Designing a minibinder for an archaeal HAD-IIB hydrolase

The target is an archaeal hydrolase of the HAD-IIB family, and the sequence used here may be just one domain of the protein.

Target sequence: MPEIKIIAFDYDRVLTDQNLKFDERLIHYFKFMKTLGIFFGINTGRRWNYISHMQQLVDFIIYENGYFLYYKEKIPLYNSFDEKIAYQIKNKIRENDLNCVEGEMAVSCPIVYMDILSNIFNDDNTKLIPNVDRIFILPKRIDKGNAINELLKILNIKNDNLCVVGDGENDIDMFRVAGFPASLANSVKELKNISKFVSNRSYSDGTIDILEKLKNLNFKY

Starting binder, a helical minibinder of 91 residues: VLELFEDLLESEMDNIDILIEKLDTALFYFRQELGGKKLSKEDKKEMKELVKQFKKFKKDYFNNSDDDFKELIKQFKKIVKEFKKFYEKVN

Computed backbone of the complex, before any changes:
């Protein structure tokens, strides 16, 4: 039975309630996992300043959809080609006068821009990934799955020892590499279809349900 | 649109990133409403200035890590009030 040695959580609507407020009940579970030597952290599409308040509570933060890993220090996970495409994405957003949010590397736009963005970004080097009310524009190689794989290499941990919890389409790639992908009632259907466990509860309530399930399994499956 | 502006003004949300995202969405719908109207040159200029003001707020916010959070909420809501006033003027 594989042992869960590392857990990666999406942040919004996974560690938060539906109003995107961090659920402090999770601190109890983080402390418990720490006593068991289980490594845990965040894999988010958000920029650093949005998520950095979690720095002292978790062991790692993957942010901007896998452009960066914070583990002891900031580690860029993109190569020069990814950087070139990211720059082109930002230029096209600015040239088209679109009201989007730009992080250090990542760009997210309101989901209502889907049709406009599909016309602008119709080449093989970019992808459009919806997530609830946002849409991310990314180089093809940048995703949460590739990012968590880089962390697993650094930690010398196998994919079978990885549990992930997510809700959105931008989580599909990290689900595909995890031995124990788990989803919530509010997760998109595609994630539920490939999950080892699907909670009937939403948001942080669902994540607590998943952690209680894992606790009853002694973090083994 | 008007409801979206009112929701932002009444919001107790304290995360500026989320407030920005909500206003981005509201302005998308507002621009679509305006596309179906014949606006004066002065109204078009006013809309451009309001959008420029919001873009400057976003740029300043994303480039600065230590701003007074309460002051940022106040500035954001001032921007929303100006968009709402303009919305009511042209409708």
């Amino acid at each position: 039975m594989p042992e869960i040695k590392i857990i990666a959580f999406d942040y919004d609507r996974v560690l938060t309630d539906q109003n995107l407020k961090f659920d402090e009940r999770l601190i109890h579970y983080f402390k418990f996992m720490k006593t068991l030597g289980i490594f845990f952290g965040i894999n988010t599409g958000r920029r650093w300043n949005y998520i950095s308040h979690m720095q002292q509570l978790v062991d790692f933060i993957i942010y901007e959809n896998g452009y960066f890993l914070y583990y002891k220090e900031k580690i860029p996970l993109y190569n020069s080609f990814d950087e070139k495409i990211a720059y082109q994405i930002k230029n096209k957003i600015r040239e088209n006068d679109l009201n989007c949010v730009e992080g250090e590397m990542a760009v997210s736009c309101p989901i209502v821009y889907m049709d406009i963005l599909s016309n602008i970004f119709n080449d093989d080097n970019t992808k459009l990934i919806p997530n609830v009310d946002r849409i991310f524009i990314l180089p093809k190689r940048i995703d949460k799955g590739n990012a968590i794989n880089e962390l697993l290499k650094i930690l010398n941990i196998k994919n079978d020892n990885l549990c992930v919890v997510g809700d959105g389409e931008n989580d599909i790639d990290m689900f595909r590499v995890a031995g124990f992908p788990a989803s919530l009632a509010n997760s998109v259907k595609e994630l539920k279809n490939i999950s080892k466990f699907v909670s009937n509860r939403s948001y942080s309530d669902g994540t607590i349900d998943i952690l209680e399930k894992l606790k009853n399994l002694n973090f083994k499956y | 649109v008007l409801e979206l502006f009112e929701d932002l003004l009444e919001s107790e949300m304290d995360n500026i990133d989320i407030l920005i995202e909500k206003l981005d969405t509201a302005l998308f719908y507002f621009r679509q409403e305006l596309g179906g109207k014949k606006l004066s040159k002065e109204d078009k200029k006013e809309m451009k200035e309001l959008v420029k003001q919001f873009k400057k707020f976003k740029k300043d916010y994303f480039n600065n890590s230590d701003d007074d959070f309460k002051e940022l909420i106040k500035q954001f809501k001032k921007i929303v009030k100006e968009f709402k006033k303009f919305y009511e003027k042209v409708n």

The site mixes charged and nonpolar surface. On one side are the target's loop residues L20, R46 and R47, next to Y50 on a helix. On the other are a loop running from D97 to E102, the strand residue R134, and the helical pair V112 and Y113. The starting binder faces this surface mainly with its second and third helices.

All the structures and binding outcomes here come from computation, with nothing measured. Each trial makes several swaps in the best design so far, called the template, and is compared with it. Swaps always refer to binder residues.

Trial 1. M13E, I18L and F30Y together are expected to make little difference. In a binder loop, M13 only grazes the target's N19, whereas E13 forms a salt bridge with the target's K21. On helix 2, L18 rests against the target's L20 and Y50 just as I18 does, and position 30 makes no lasting contact with either side chain. The new salt bridge brings no clear gain in this combination, so the starting design remains the template.

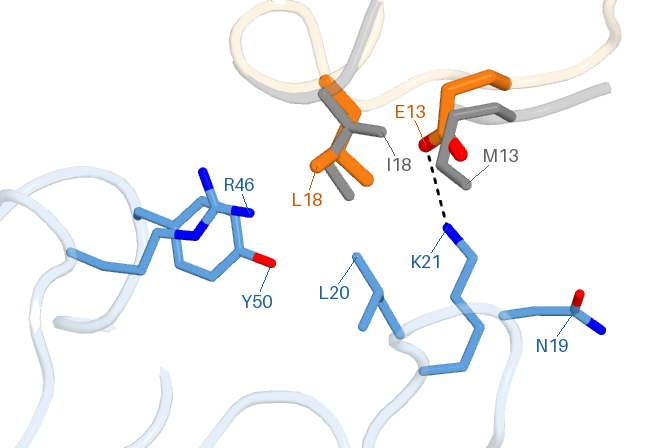
I18L and M13E near the target's N19, L20, K21, R46 and Y50, with old side chains in gray, new ones in orange and target residues in blue. Here and below, any dashes link polar atoms that lie close in one sampled model; the text goes by what most predictions agree on, which may be fewer bonds.

Trial 2. E21L, R31L and Y61R are expected to hurt badly. In the template, E21 on helix 2 forms a salt bridge with the target's R46 and lies against its R134, while Y61 on helix 3 hydrogen bonds to the target's R47. The binder's R31 only brushes the target's N99. The variant has no reliable placement, so its contacts cannot be read. Losing an acid beside target arginines while adding an arginine near R47 plausibly makes a poor match of charges.

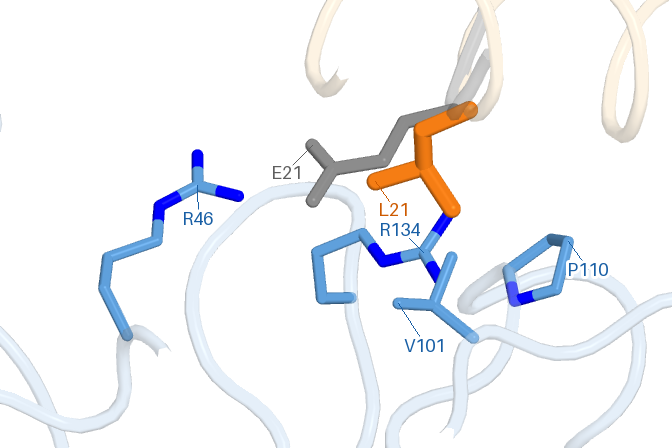
E21L, overlaid on the template's pose, with the target's R46, V101, P110 and R134.

Trial 3. A large setback is expected from D17V, E21D, K55Y and S65F, which leave the binding pose uncertain. The binder's D17 normally pairs with the target's R47 and leans on its Y50, and K55 on helix 3 pairs with the target's D97. Valine and tyrosine cannot make those salt bridges. Aspartate at 21 keeps the charge but may be too short to reach the target's R46. The binder's S65 has no stable contact to lose.

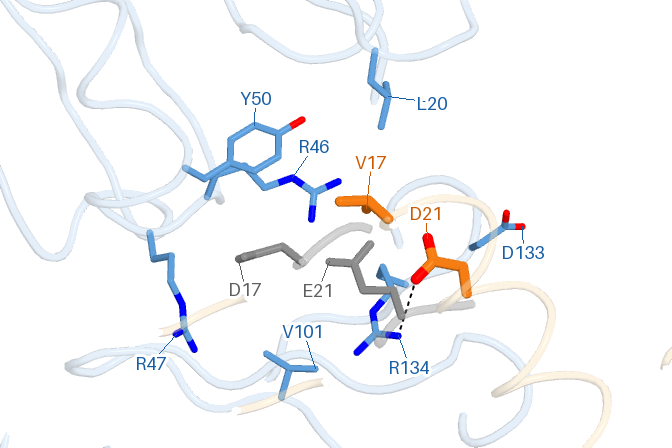
E21D and D17V among the target's L20, R46, R47, Y50, V101, D133 and R134.

Trial 4. E21I, R31Y and K58L are also expected to hurt a great deal. The binder's R31 and K58 sit at the fringe of the target's loop, both skimming N99 and K58 also skimming C100. The clearest loss is again the acid facing the target's R46, which isoleucine cannot stand in for. With no dependable pose and several swaps at once, that remains an inference.

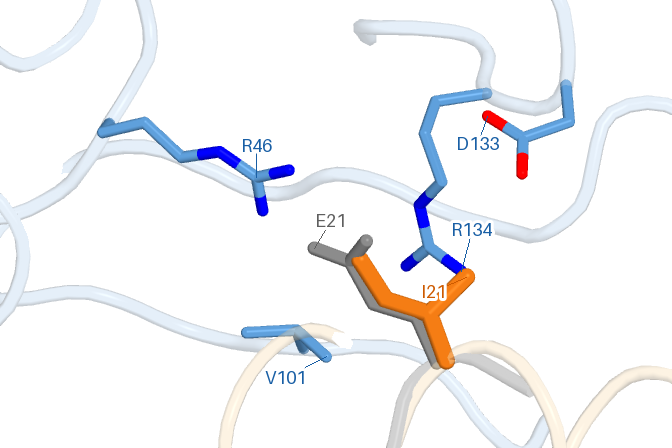
E21I, superimposed on the template's pose, beside the target's R46, V101, D133 and R134.

Trial 5. With I18D, L27K and V51L, binding is expected to suffer heavily. The binder's I18 covers the target's L20 and Y50, and aspartate would put a charge against that nonpolar patch. L27 makes only a glancing contact with the target's N99, and V51 has no steady partner, although swapping either could disturb the binder's own helices. The variant finds no convincing position on the target.

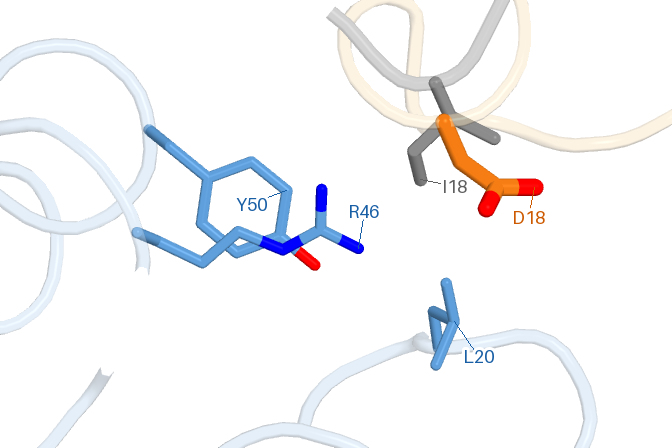
I18D next to the target's L20, R46 and Y50.

Trial 6. The swaps D17A, E21D and F28L are expected to hurt severely, and no trustworthy pose emerges. Alanine removes the acid that meets the target's R47, and aspartate shortens the one that meets R46. Farther along helix 2, F28 lies against the target's V112 and Y113, where leucine would offer less surface and no ring. Both ends of the helix's contact face change, so no single swap can take the blame.

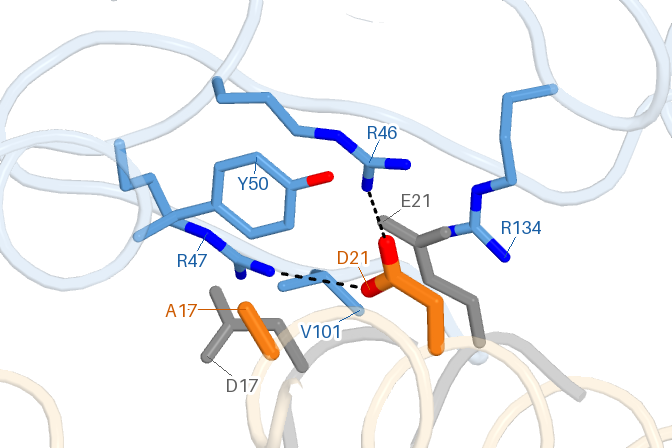
E21D and D17A with the target's R46, R47, Y50, V101 and R134.

Trial 7. E21F, F28V, Y61L and F62L are expected to do major harm. Besides removing the acid at 21, they trade the binder's interface rings for smaller aliphatic groups. In the template, F28 meets the target's V112 and Y113, Y61 hydrogen bonds to its R47, and F62 on helix 3 nestles against its R47 and V101. The variant cannot be placed with confidence, probably because it gives up both charge pairing and close fit.

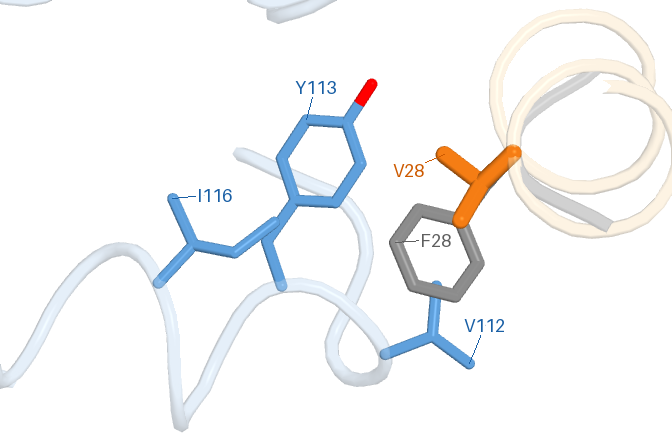
F28V, laid over the template's pose, facing the target's V112, Y113 and I116.

Trial 8. L27K, K55I and F62W are expected to hurt sharply. Isoleucine at 55 cannot pair with the target's D97, and lysine at 27 brings a charge to a nonpolar position at the edge of the interface. Tryptophan keeps position 62 aromatic, but it may be too bulky for the space by the target's R47 and V101. The pose is too uncertain to check these ideas, and the starting design is still the template.

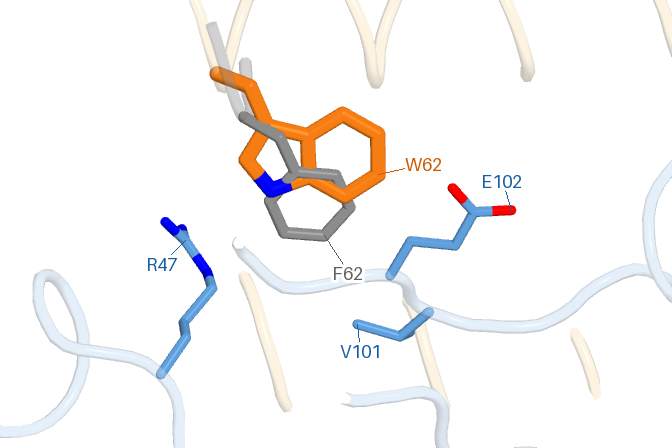
F62W, overlaid on the template's pose, near the target's R47, V101 and E102.

Trial 9. L2K, I18L, M47A and K89R are expected to help greatly. Binder positions 2, 47 and 89, on helices 1, 3 and 4, make no steady target contact before or after, and L18 meets the same target residues as I18, namely L20 and Y50. Elsewhere, the unchanged K58 gains a hydrogen bond to the backbone of the target's C100. The contacts at the swapped positions do not explain the gain, and I18L was also part of the neutral first trial. A subtle shift in how the helices sit is one possibility. All four swaps enter the template.

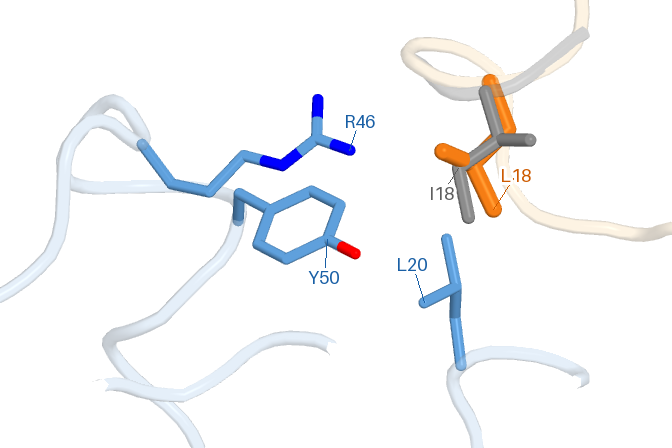
I18L alongside the target's L20, R46 and Y50.

Trial 10. L18Y, R31K and K58Y are expected to leave binding about where it is. Tyrosine at 18 keeps the target's L20 but loses Y50, and tyrosine at 58 trades the bond to the target's C100 backbone for a faint touch on V101. In this template R31 pairs with the target's D97, and K31 keeps that bridge while adding hydrogen bonds to the D97 backbone and N99. Elsewhere, the binder's N15, E21 and K22 gain polar contacts with the target's Y50, R134 and D133, respectively. Gains and losses may cancel, and the template stays as it is.

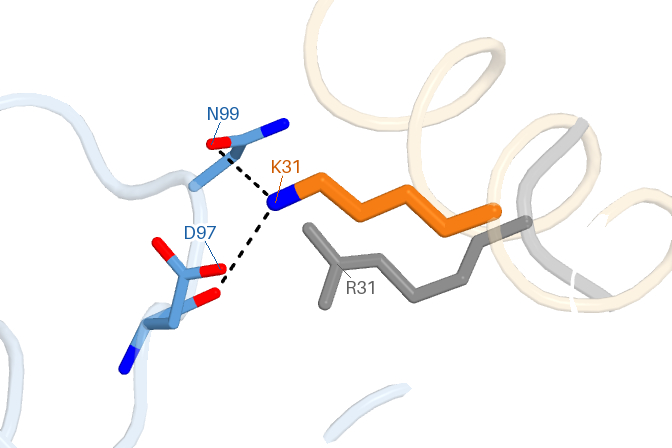
R31K with the target's D97 and N99.

Trial 11. L18V, E21P and F62I are expected to hurt considerably, and the variant has no well-defined pose. Proline removes the acid that pairs with the target's R46 and is likely to kink helix 2. Valine has less reach toward the target's L20 and Y50, while isoleucine lacks the flat face that F62 presents to its R47 and V101. Any of these could contribute.

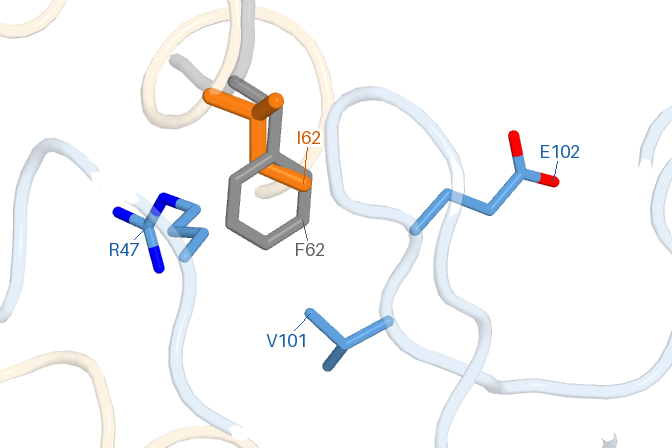
F62I beside the target's R47, V101 and E102.

Trial 12. M13E, F54Y and E82K are expected to help. The binder's M13 has no steady contact here, and E13 reaches the target's K21 to form a salt bridge. On helix 3, Y54 comes just within reach of the target's N99, while position 82 on helix 4 stays out of contact. There are apparent costs too: the binder's D24 loses a salt bridge with the target's R134, and E21 moves close to the like-charged D133. The K21 bridge is a tempting explanation, but it also formed in trial 1 without a net gain, so the credit belongs to the set. This variant becomes the template.

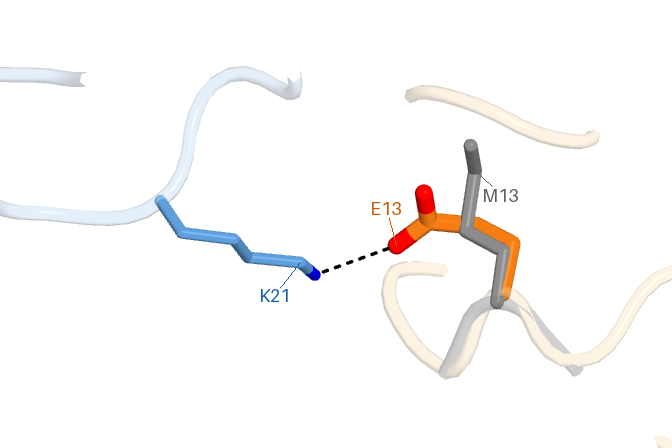
M13E and the target's K21.

Trial 13. Expect D24F, K55I and F62M to hurt badly. On helix 2, D24 sits against the target's N99 and P110, where a phenyl ring may not fit. Isoleucine again removes the charge facing the target's D97, and methionine puts a flexible chain in place of the ring by its R47 and V101. No credible pose is available to separate these effects.

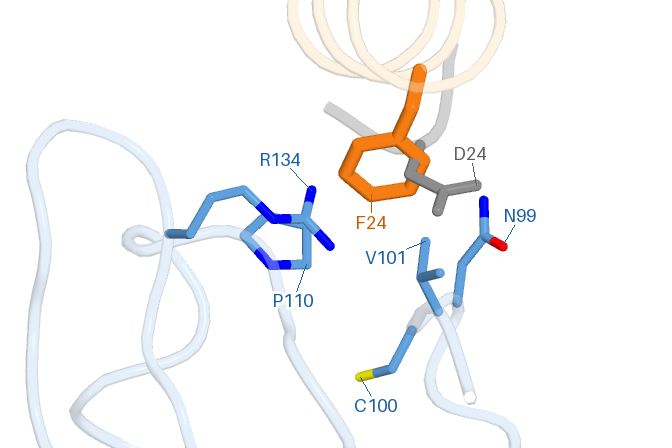
D24F among the target's N99, C100, V101, P110 and R134.

Trial 14. N15V, D17E, T25F and Y29M are expected to cause a steep decline, with the binder's placement left unresolved. In the template, the binder's N15 and D17 both touch the target's Y50, and D17 pairs with its R47. Glutamate preserves the charge, but its extra length may spoil that geometry. Farther along helix 2, a bulky ring replaces T25, which just grazes the target's P110, and the Y29 ring that rests on the target's V112 is lost.

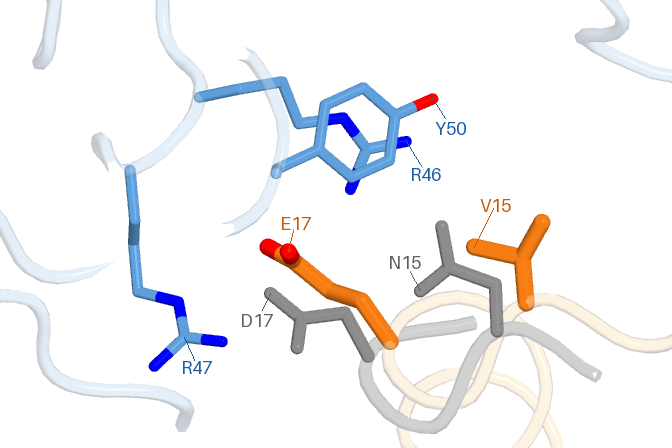
D17E and N15V near the target's R46, R47 and Y50.

Trial 15. D24S, R31H and F62E are expected to hurt substantially. This time the contacts can be read. S24 stays against the target's N99 and P110 and adds a hydrogen bond to the N99 backbone, while H31 loses the salt bridge to the target's D97. E62 leaves the target's R47 and V101 for E102, bonding to its backbone but bringing like charges together. The binder's I20 and Y54 also settle against the target's V101 and N99. The new contacts seem unable to offset the losses, of which the ring at 62 may be the most serious.

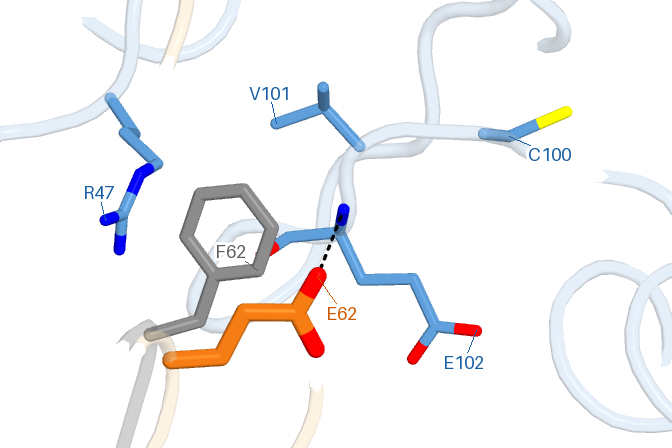
F62E with the target's R47, C100, V101 and E102.

Trial 16. L18S, L27A and F62N are expected to hurt a lot. Serine at 18 loses the target's Y50 and scarcely reaches its L20, while A27 skims the target's N99 much as L27 does. N62 hydrogen bonds to the target's R47 but no longer covers V101. The binder's E13 and D14 also lose their salt bridges with the target's K21, though E21 moves clear of D133. Small polar groups appear to be poor substitutes for the nonpolar bulk at 18 and 62.

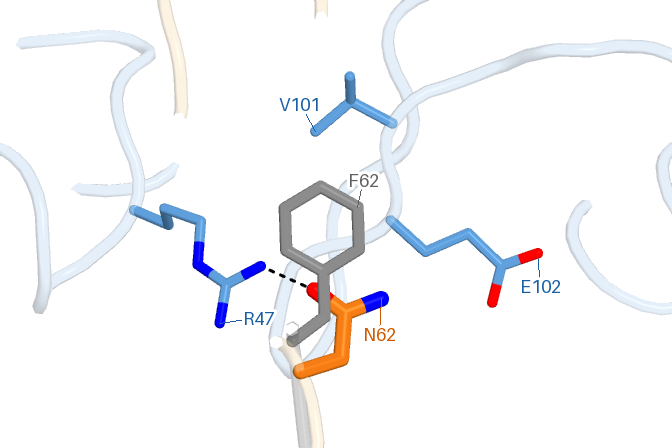
F62N next to the target's R47, V101 and E102.

Trial 17. E12D, R31I and K55R are expected to help. Loop position 12 has no steady contact either way, and I31 gives up the bridge to the target's D97, only brushing N99. R55 keeps the salt bridge that K55 makes with D97, lies against that residue, and adds hydrogen bonds to its backbone and to the target's N99. Arginine's broad guanidinium group can serve several acceptors at once, which makes K55R the likeliest contributor, though it is not tested alone. These swaps are kept.

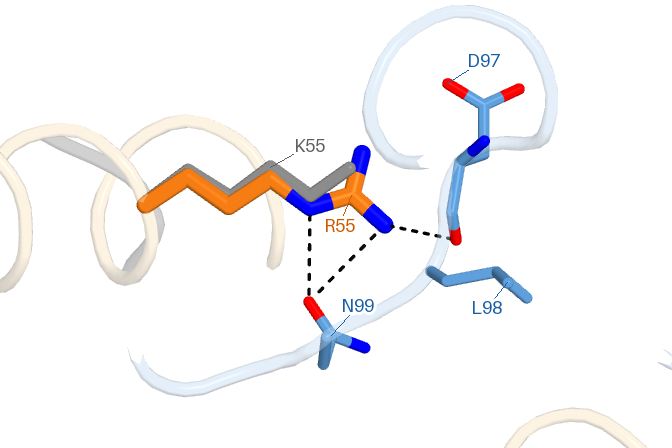
K55R facing the target's D97, L98 and N99.

The design from trial 17 is the best overall, with a confidently modelled interface and predicted binding far better than the starting design's. It carries L2K, I18L, M47A and K89R from trial 9, M13E, F54Y and E82K from trial 12, and E12D, R31I and K55R from trial 17.

Final sequence: VKELFEDLLESDEDNIDLLIEKLDTALFYFIQELGGKKLSKEDKKEAKELVKQYRKFKKDYFNNSDDDFKELIKQFKKIVKKFKKFYERVN

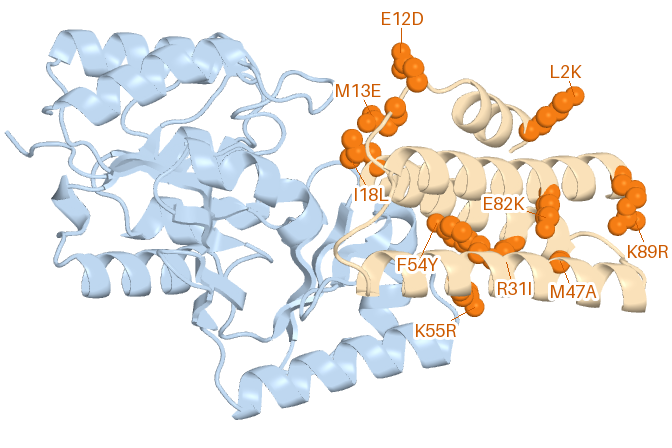
The final complex, with the target in pale blue, the binder in pale orange and the side chains that differ from the start as orange spheres.

Because swaps always come in groups, what this target wants has to be inferred from patterns. The predictions favor acids facing its basic side: the binder's D17 for R47, E21 for R46 and, less decisively, E13 and D14 for K21. Every variant that changes 17 or 21 fares far worse, even when the charge is kept. Across the site they favor a base at binder position 55, with arginine in the best design, to engage the target's D97 and N99. The binder's K58 adds a bond to the target's C100 backbone, but both it and the charge at 31 appear replaceable.

The predictions also favor a sizeable, largely nonpolar side chain such as leucine at binder position 18 for the target's L20 and Y50, the binder's F28 and Y29 for the V112 and Y113 patch, and a compact D24 by the target's N99 and P110. Phenylalanine at 62, against the target's R47 and V101, outperforms every alternative in the combinations tried. They argue against small or charged residues at 18, uncharged ones at 55, and trading a well-fitted ring for an extra hydrogen bond.